Designing a minibinder for a LAGLIDADG homing endonuclease domain

This site posed a problem of mixed chemistry: lysines, arginine and acidic residues lay beside nonpolar side chains on a largely helical surface. A binder had to cover the greasy parts without stranding the neighboring charges. The target was a LAGLIDADG homing endonuclease domain-containing protein from Candidatus Micrarchaeota, possibly just one domain of it, and the binder had 86 residues. All structures and binding effects described here were predicted, not measured.

Target sequence: MRIKMTPELAYLIGLWKGRRVPSGIGIRGSGEIREIFLKEIMKTLKIPPEKIQMTDRDVYFYHSAYRTFFEGAEKNQIDVFRKRNRYSSSYVAGMFDSCGGVEGDTPYLARASYKDQMLLELLGFRTRFIKGRLAIMTPREFIVFVKDSMKHSEVKKALMRSGNERDRR

Starting binder sequence: MSKKERKLIQMLRVFNWIRNESKEEPLDEDEYDVLVGLIAFISKLAKSLGIKITEEELIESFPDKEIREKLRRKLKAYKRRQRRAQ

Predicted structure:
């Protein structure tokens, strides 16, 4: 089977990479992020609920072709997602829904690598590592880029609020 | 809480999420396919736990008659495909 990148799959890979579990394809998480992951793998990947494994902390499934594809896309993320389009906006939205937050008025990615920083810089966002988190120094531009692809309601609400800071500055 | 009970709760939450979204936006074909698989699975898993949650109850929880009718048709077709794959 040949797997093709779609915006939906890009979102799911972004969601997955920062929370990935060692078994199969899965994430560590609870609450809304787990529900998003479950819905997306059933909708986008057609994984039947019978094949989904769950523990207290992890949700995952086994699929060798998707595992190879997910790992390949993440390994080569600069080549795959460096241009602004539906694929990169979905991928970054997935990353932010999974590992994003806001401290004060500054959005950040937890558990980000220097490769993630390079990707965001190539996409046109200024960033800095601050106390192990990748701070996004251009929040309004970032919000425009990801908001329509984000699915995590609480994270999205926090991000949108950071963009409204113009009235306080 | 057992693994099966945890899975039942999680799948019910995904089912409820899609149902709530259907109140705001029309469902696409992929969402219908997800719902059909969930309806069959939730009912079967609940039964194995001694909990009565029927496919008809899940379908009837949708207020829109057109959605209920489409789910019934798709669920019937889904079960036919499952028997052939066996």

The binder's first helix lay along the target's Arg34, Glu35, Leu38, Lys39 and Met42 and reached toward Met54 and Asp56. The following loop and second helix met the target's Met42, Lys43, Lys46, Pro49 and Glu50. Each variant carried mutations in the binder and was compared with the working design, meaning the best one up to that point.

1. The pair p.Lys3Leu and p.Val34Tyr was computed to be strongly unfavorable and was dropped. Binder position 3 only grazed the target with either side chain. Tyr34, like valine, rested against the target's Met42 and Lys43, but the binder's Asp28 lost its salt bridge to Lys43, and Ile18 and Asp30 lost packing. The ring may have crowded its neighbors, though its effect was not isolated.

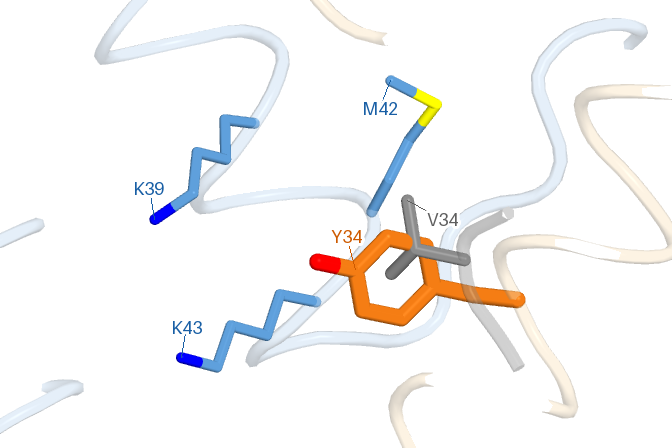
The p.Val34Tyr site beside target Lys39, Met42 and Lys43, with the old side chain gray, the new one orange and target residues blue. Here and below, any dashes link polar atoms that lie close in one sampled model; the description keeps to bonds found in a majority of the models.

2. Together, p.Glu31Asp and p.Glu57Met were computed to be favorable, and both entered the working design. The shorter Asp31 kept glutamate's salt bridge and packing with the target's Lys43, while position 57 had no lasting target contact before or after. The binder's Trp17 exchanged a contact with target Lys39 for one with Glu32. These small shifts neither explained the gain nor showed which mutation produced it.

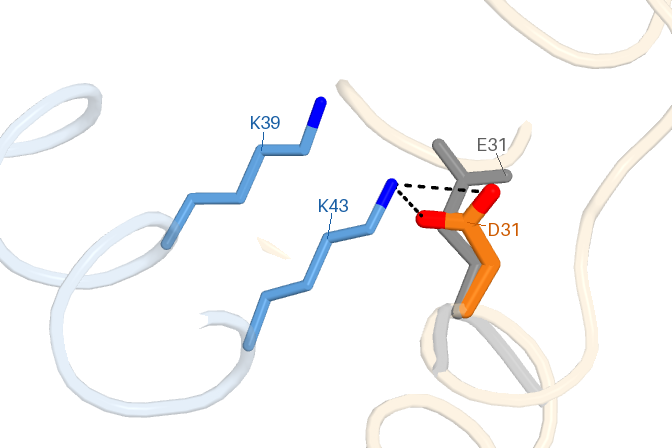
The p.Glu31Asp mutation near target Lys39 and Lys43.

3. A variant with p.Met11Arg and p.Asp28Leu was computed to be highly unfavorable and was discarded. It could not be placed reliably on the target. Binder Met11 had sat among the target's nonpolar Met42, Pro49 and Ile52, and Asp28 had paired with target Lys43. Putting a charge into a greasy patch or removing a lysine's partner could each have done harm.

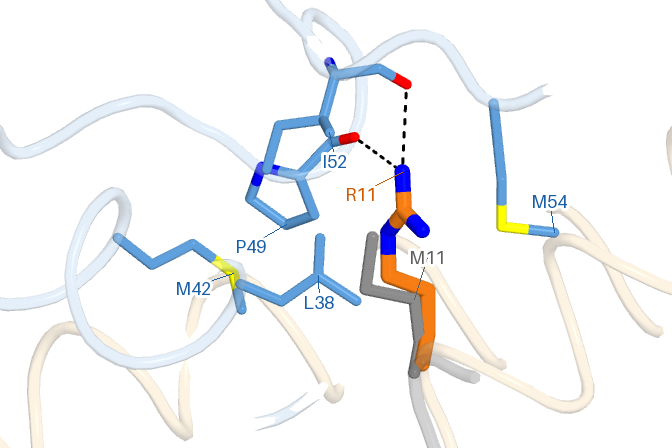
Binder p.Met11Arg with target Leu38, Met42, Pro49, Ile52 and Met54.

4. On its own, p.Ile18Met was computed to be strongly favorable and was carried forward. Both side chains lay against the target's Lys39. Elsewhere, binder Gln10 gained hydrogen bonds to target Arg34 and Glu35 and contact with Leu38, while Val14 left target Met42 and Glu21 lost its salt bridge to Lys39. Flexible, unbranched methionine perhaps fitted the lysine's hydrocarbon stem better, letting the first helix settle differently.

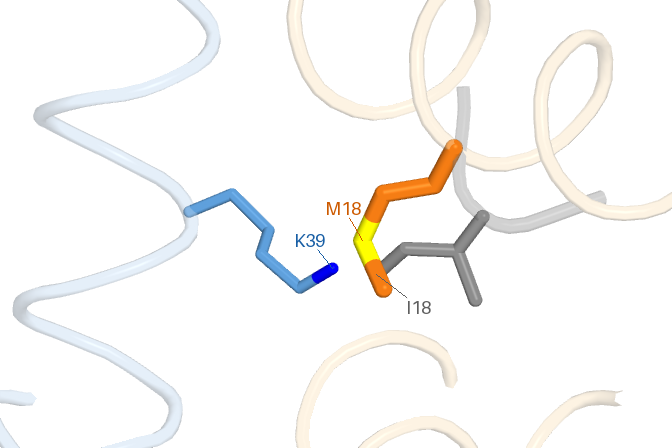
The p.Ile18Met mutation beside target Lys39.

5. Combining p.Arg13Glu with p.Phe41Tyr was computed to be unfavorable, so neither was kept. Binder position 13 still touched the target's Glu35, but now set one negative charge beside another, a plausible cost. Tyr41 matched phenylalanine's contacts with target Pro49 and Glu50 without adding a hydrogen bond. Binder Met11 also slipped off target Met42 and Pro49.

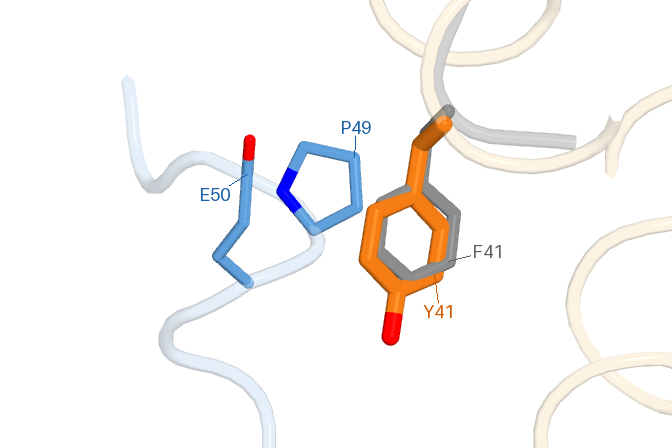
Binder p.Phe41Tyr against target Pro49 and Glu50.

6. The single mutation p.Val34Glu was computed to be very unfavorable and was rejected. Glu34 touched the target's Lys39 as well as Met42 and Lys43, yet formed a salt bridge with neither lysine. Binder Gln10 lost its hydrogen bonds to target Arg34 and Glu35. A carboxylate pressed against methionine probably gave up water for little return, so nearby positive charge was not enough to justify an acid.

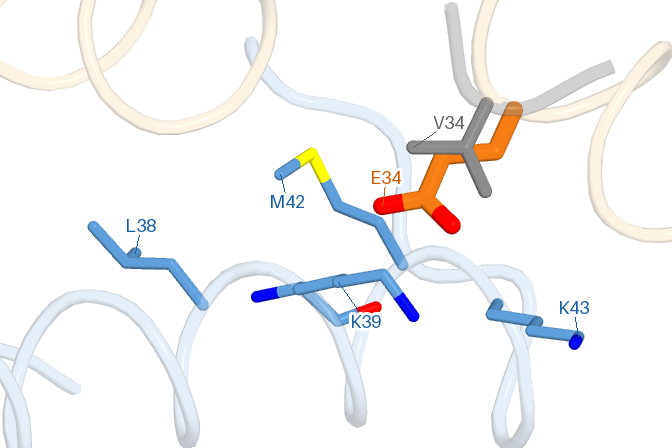
The p.Val34Glu site among target Leu38, Lys39, Met42 and Lys43.

7. Introducing p.Met18Lys and p.Asp30Lys was computed to be sharply unfavorable, and the working design stayed unchanged. Binder Lys18 retained contact with the target's Lys39 but brought positive charge close to Lys43. Position 30 still touched Lys43 but lost aspartate's salt bridge to target Lys46. Both mutations made the binder more positive opposite a row of lysines, which likely accounted for the loss.

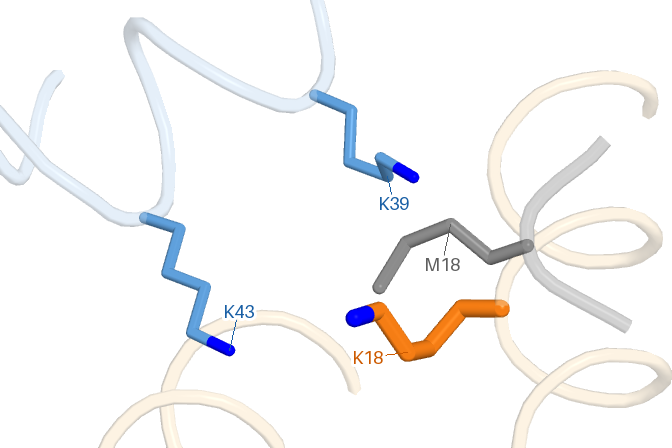
Binder p.Met18Lys near target Lys39 and Lys43.

8. Alone, p.Asp28Gly was computed to be unfavorable and was not retained. Aspartate in this binder loop had formed a salt bridge with the target's Lys43, whereas glycine made no persistent contact. Binder Glu21 regained its pairing with target Lys39, evidently without compensating. The result suggested that the loop's acid mattered, although glycine may also have loosened the backbone.

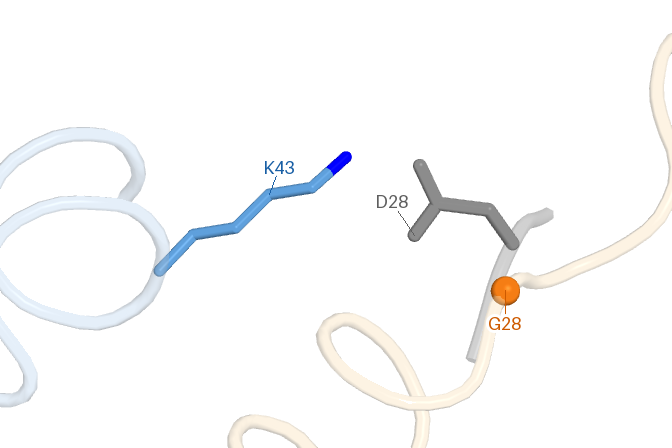
The p.Asp28Gly mutation opposite target Lys43.

9. The conservative mutation p.Val34Ile was computed to be strongly unfavorable and was set aside. Isoleucine touched the same target residues, Met42 and Lys43. However, binder Met11 lost target Met42, and the hydrogen bonds from Gln10 to target Glu35 and from Trp17 to target Glu32 disappeared. Taken with the tyrosine and glutamate variants, this suggested a space too tight for anything larger than valine.

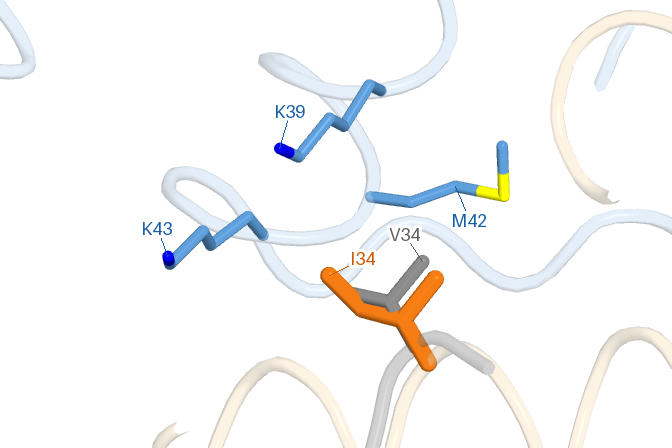
Binder p.Val34Ile beside target Lys39, Met42 and Lys43.

10. For p.Arg13Val with p.Asp31Asn, the effect was computed to be unfavorable, and both were dropped. Binder Val13 still touched the target's Glu35 but offered no opposite charge. Asp31 had by now been forming salt bridges with target Lys39 and Lys43, while neutral asparagine managed only hydrogen bonding and packing with Lys43. Weaker charge complementarity at either position could have been responsible.

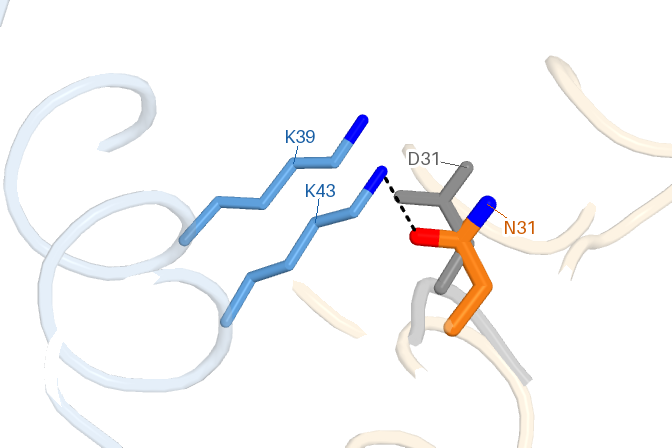
The p.Asp31Asn mutation facing target Lys39 and Lys43.

11. Next, p.Met11Leu was computed to be unfavorable, so methionine stayed. Leucine kept contact with the target's Pro49 and picked up Met54, but lost Met42 and Ile52. Being nonpolar was apparently insufficient here. The shorter, branched side chain seemed unable to span the patch that methionine covered.

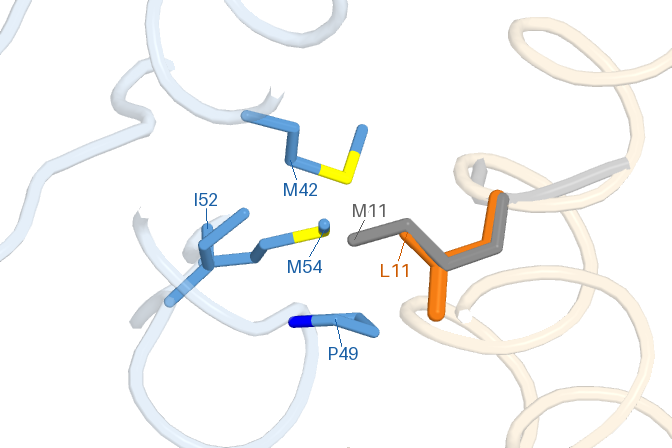
Binder p.Met11Leu among target Met42, Pro49, Ile52 and Met54.

12. The variant carrying p.Met18Tyr and p.Phe41Tyr was computed to be markedly unfavorable and was abandoned. Binder Tyr18 still lay on the target's Lys39, and Tyr41 on Pro49 and Glu50. Yet binder Gln10 lost the contacts with target Arg34, Glu35 and Leu38 that had arrived with Met18. A rigid ring at position 18 may have undone that seating, but Tyr41 was never tested alone and could have contributed.

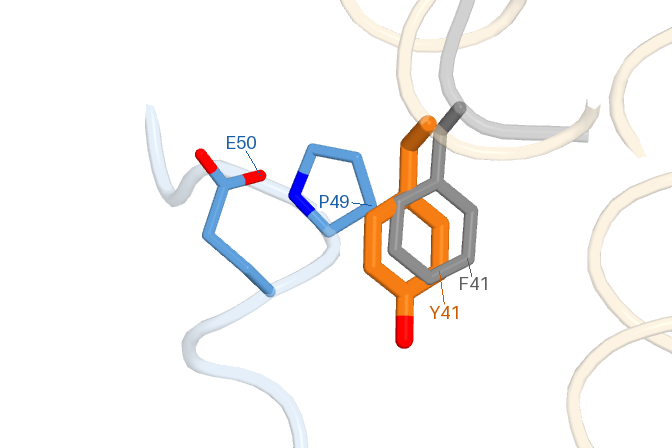
The p.Phe41Tyr site next to target Pro49 and Glu50.

13. By itself, p.Val14Glu was computed to be unfavorable and went no further. Valine had nestled against the target's Glu35, Leu38 and Lys39. Glutamate reached target Met42 and hydrogen-bonded to the Lys39 backbone, but placed its charge near Glu35, while binder Met11 lost Met42. Repulsion and partial burial of the acid probably outweighed the new bond.

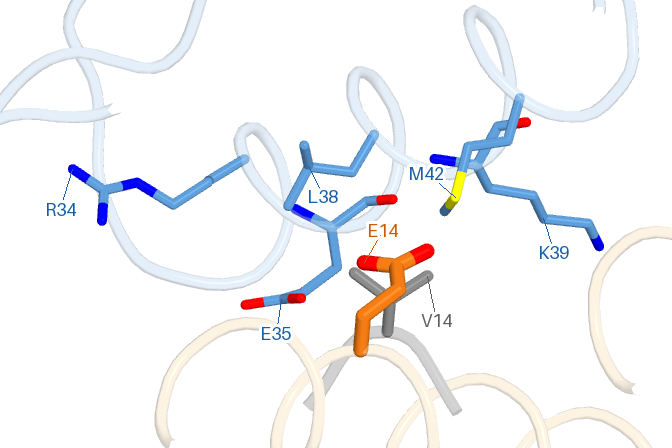
Binder p.Val14Glu with target Arg34, Glu35, Leu38, Lys39 and Met42.

14. Pairing p.Gln10Tyr with p.Met18Ala was computed to be unfavorable, and neither was adopted. Binder Tyr10 packed broadly and hydrogen-bonded to the backbone of the target's Gly31, but gave up glutamine's bonds to Arg34 and Glu35. Ala18 no longer reached target Lys39, and binder Trp17 left target Glu32. The lost packing at position 18 could have masked any merit in the tyrosine.

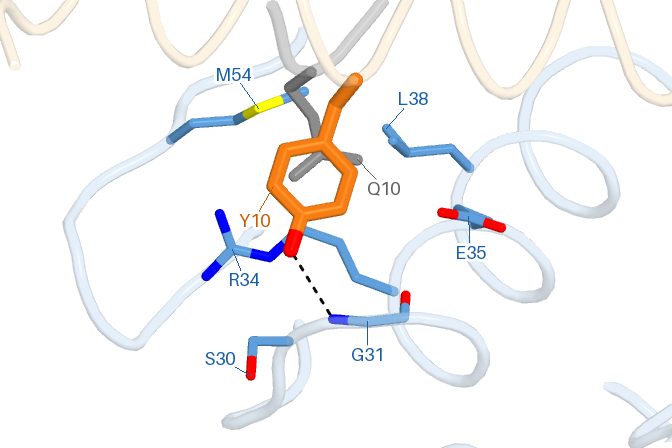
The p.Gln10Tyr mutation near target Gly31, Arg34, Glu35, Leu38 and Met54.

15. With p.Arg6Tyr and p.Gln10Lys, the change was computed to be unfavorable, and the working design stood. Binder Tyr6 traded arginine's salt bridge with the target's Asp56 for a backbone hydrogen bond and packing against Thr55 and Asp56. Lys10 lost glutamine's hydrogen bonds and put positive charge near target Arg34. A neutral amide, able to both donate and accept hydrogen bonds, seemed better suited between Arg34 and Glu35.

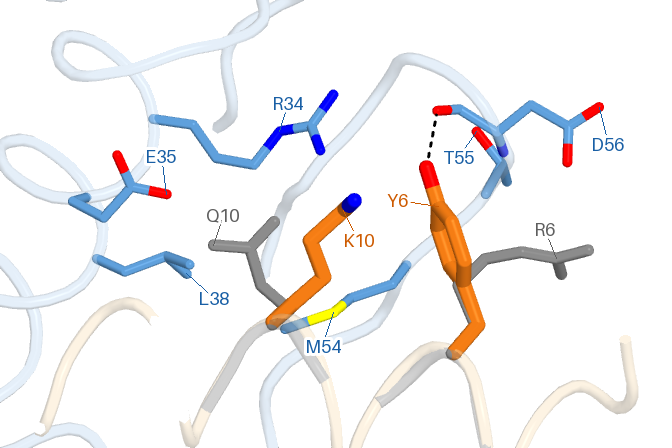
Binder p.Gln10Lys and p.Arg6Tyr with target Arg34, Glu35, Leu38, Met54, Thr55 and Asp56.

16. Mutations p.Arg6Leu and p.Phe41Met were jointly computed to be unfavorable and were left behind. Binder Leu6 rested on the target's Met54 and Thr55 instead of pairing with Asp56. Met41 kept phenylalanine's partners, target Pro49 and Glu50, while binder Gln10 and Met11 both shed contacts. As in the Tyr6 variant, the missing salt bridge was a plausible but unisolated cause.

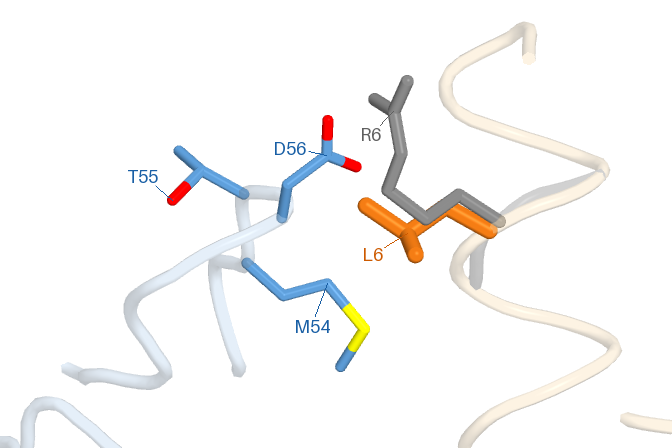
The p.Arg6Leu mutation beside target Met54, Thr55 and Asp56.

17. The combination of p.Trp17Tyr and p.Arg19Val was computed to be favorable, and both joined the working design. Binder Tyr17 kept packing against the target's Glu32, Glu35 and Ile36, but lost tryptophan's hydrogen bond to Glu32 and its contact with Lys39. Position 19 made no stable target contact either way. Binder Glu21 no longer sat close to the like-charged target Glu32 and paired with Lys39. The smaller ring may have allowed this, but that pairing had also appeared in unfavorable variants, and Val19 could have acted indirectly.

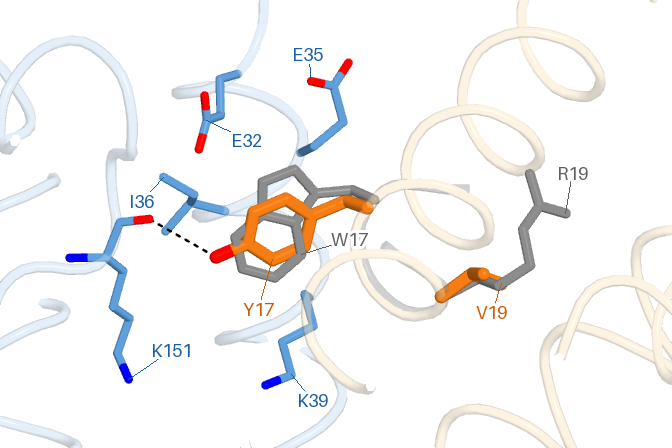
Binder p.Trp17Tyr and p.Arg19Val with target Glu32, Glu35, Ile36, Lys39 and Lys151.

Variant 17 was the best design overall, carrying p.Trp17Tyr, p.Ile18Met, p.Arg19Val, p.Glu31Asp and p.Glu57Met. It was computed to be far more favorable than the starting binder, and its interface was modelled with confidence.

Final binder sequence: MSKKERKLIQMLRVFNYMVNESKEEPLDEDDYDVLVGLIAFISKLAKSLGIKITEEMLIESFPDKEIREKLRRKLKAYKRRQRRAQ

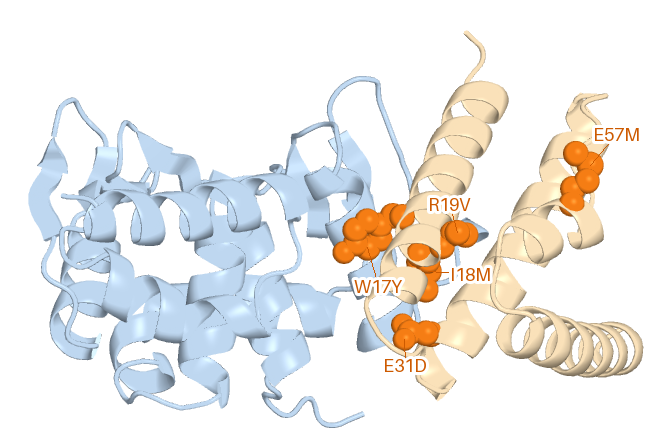
The whole final complex, with the target pale blue, the binder pale orange and side chains that differ from the start as orange spheres.

The predictions favored a closely fitted nonpolar center. The clearest evidence supported binder Met11 across the target's Met42, Pro49 and Ile52, Met18 along target Lys39, and small valines at positions 14 and 34, against target Leu38 and Met42 respectively. Binder Leu38 and Phe41 completed this surface, although the former was never varied and the latter never alone.

Around that center, the predictions favored matched polar groups. Binder Asp28, Asp30, Asp31 and Glu21 faced the target's Lys39, Lys43 and Lys46. Binder Arg6 and Arg13 met target Asp56 and Glu35, Gln10 bridged target Arg34 and Glu35, and Tyr17 covered target Ile36. Of these, only Asp28 was tested in isolation. The changes to avoid, on the same computed evidence, were enlarging position 34, putting acids at 14 or 34, using branched side chains at 11 or 18, and removing acids or adding positive charge opposite the target's lysines.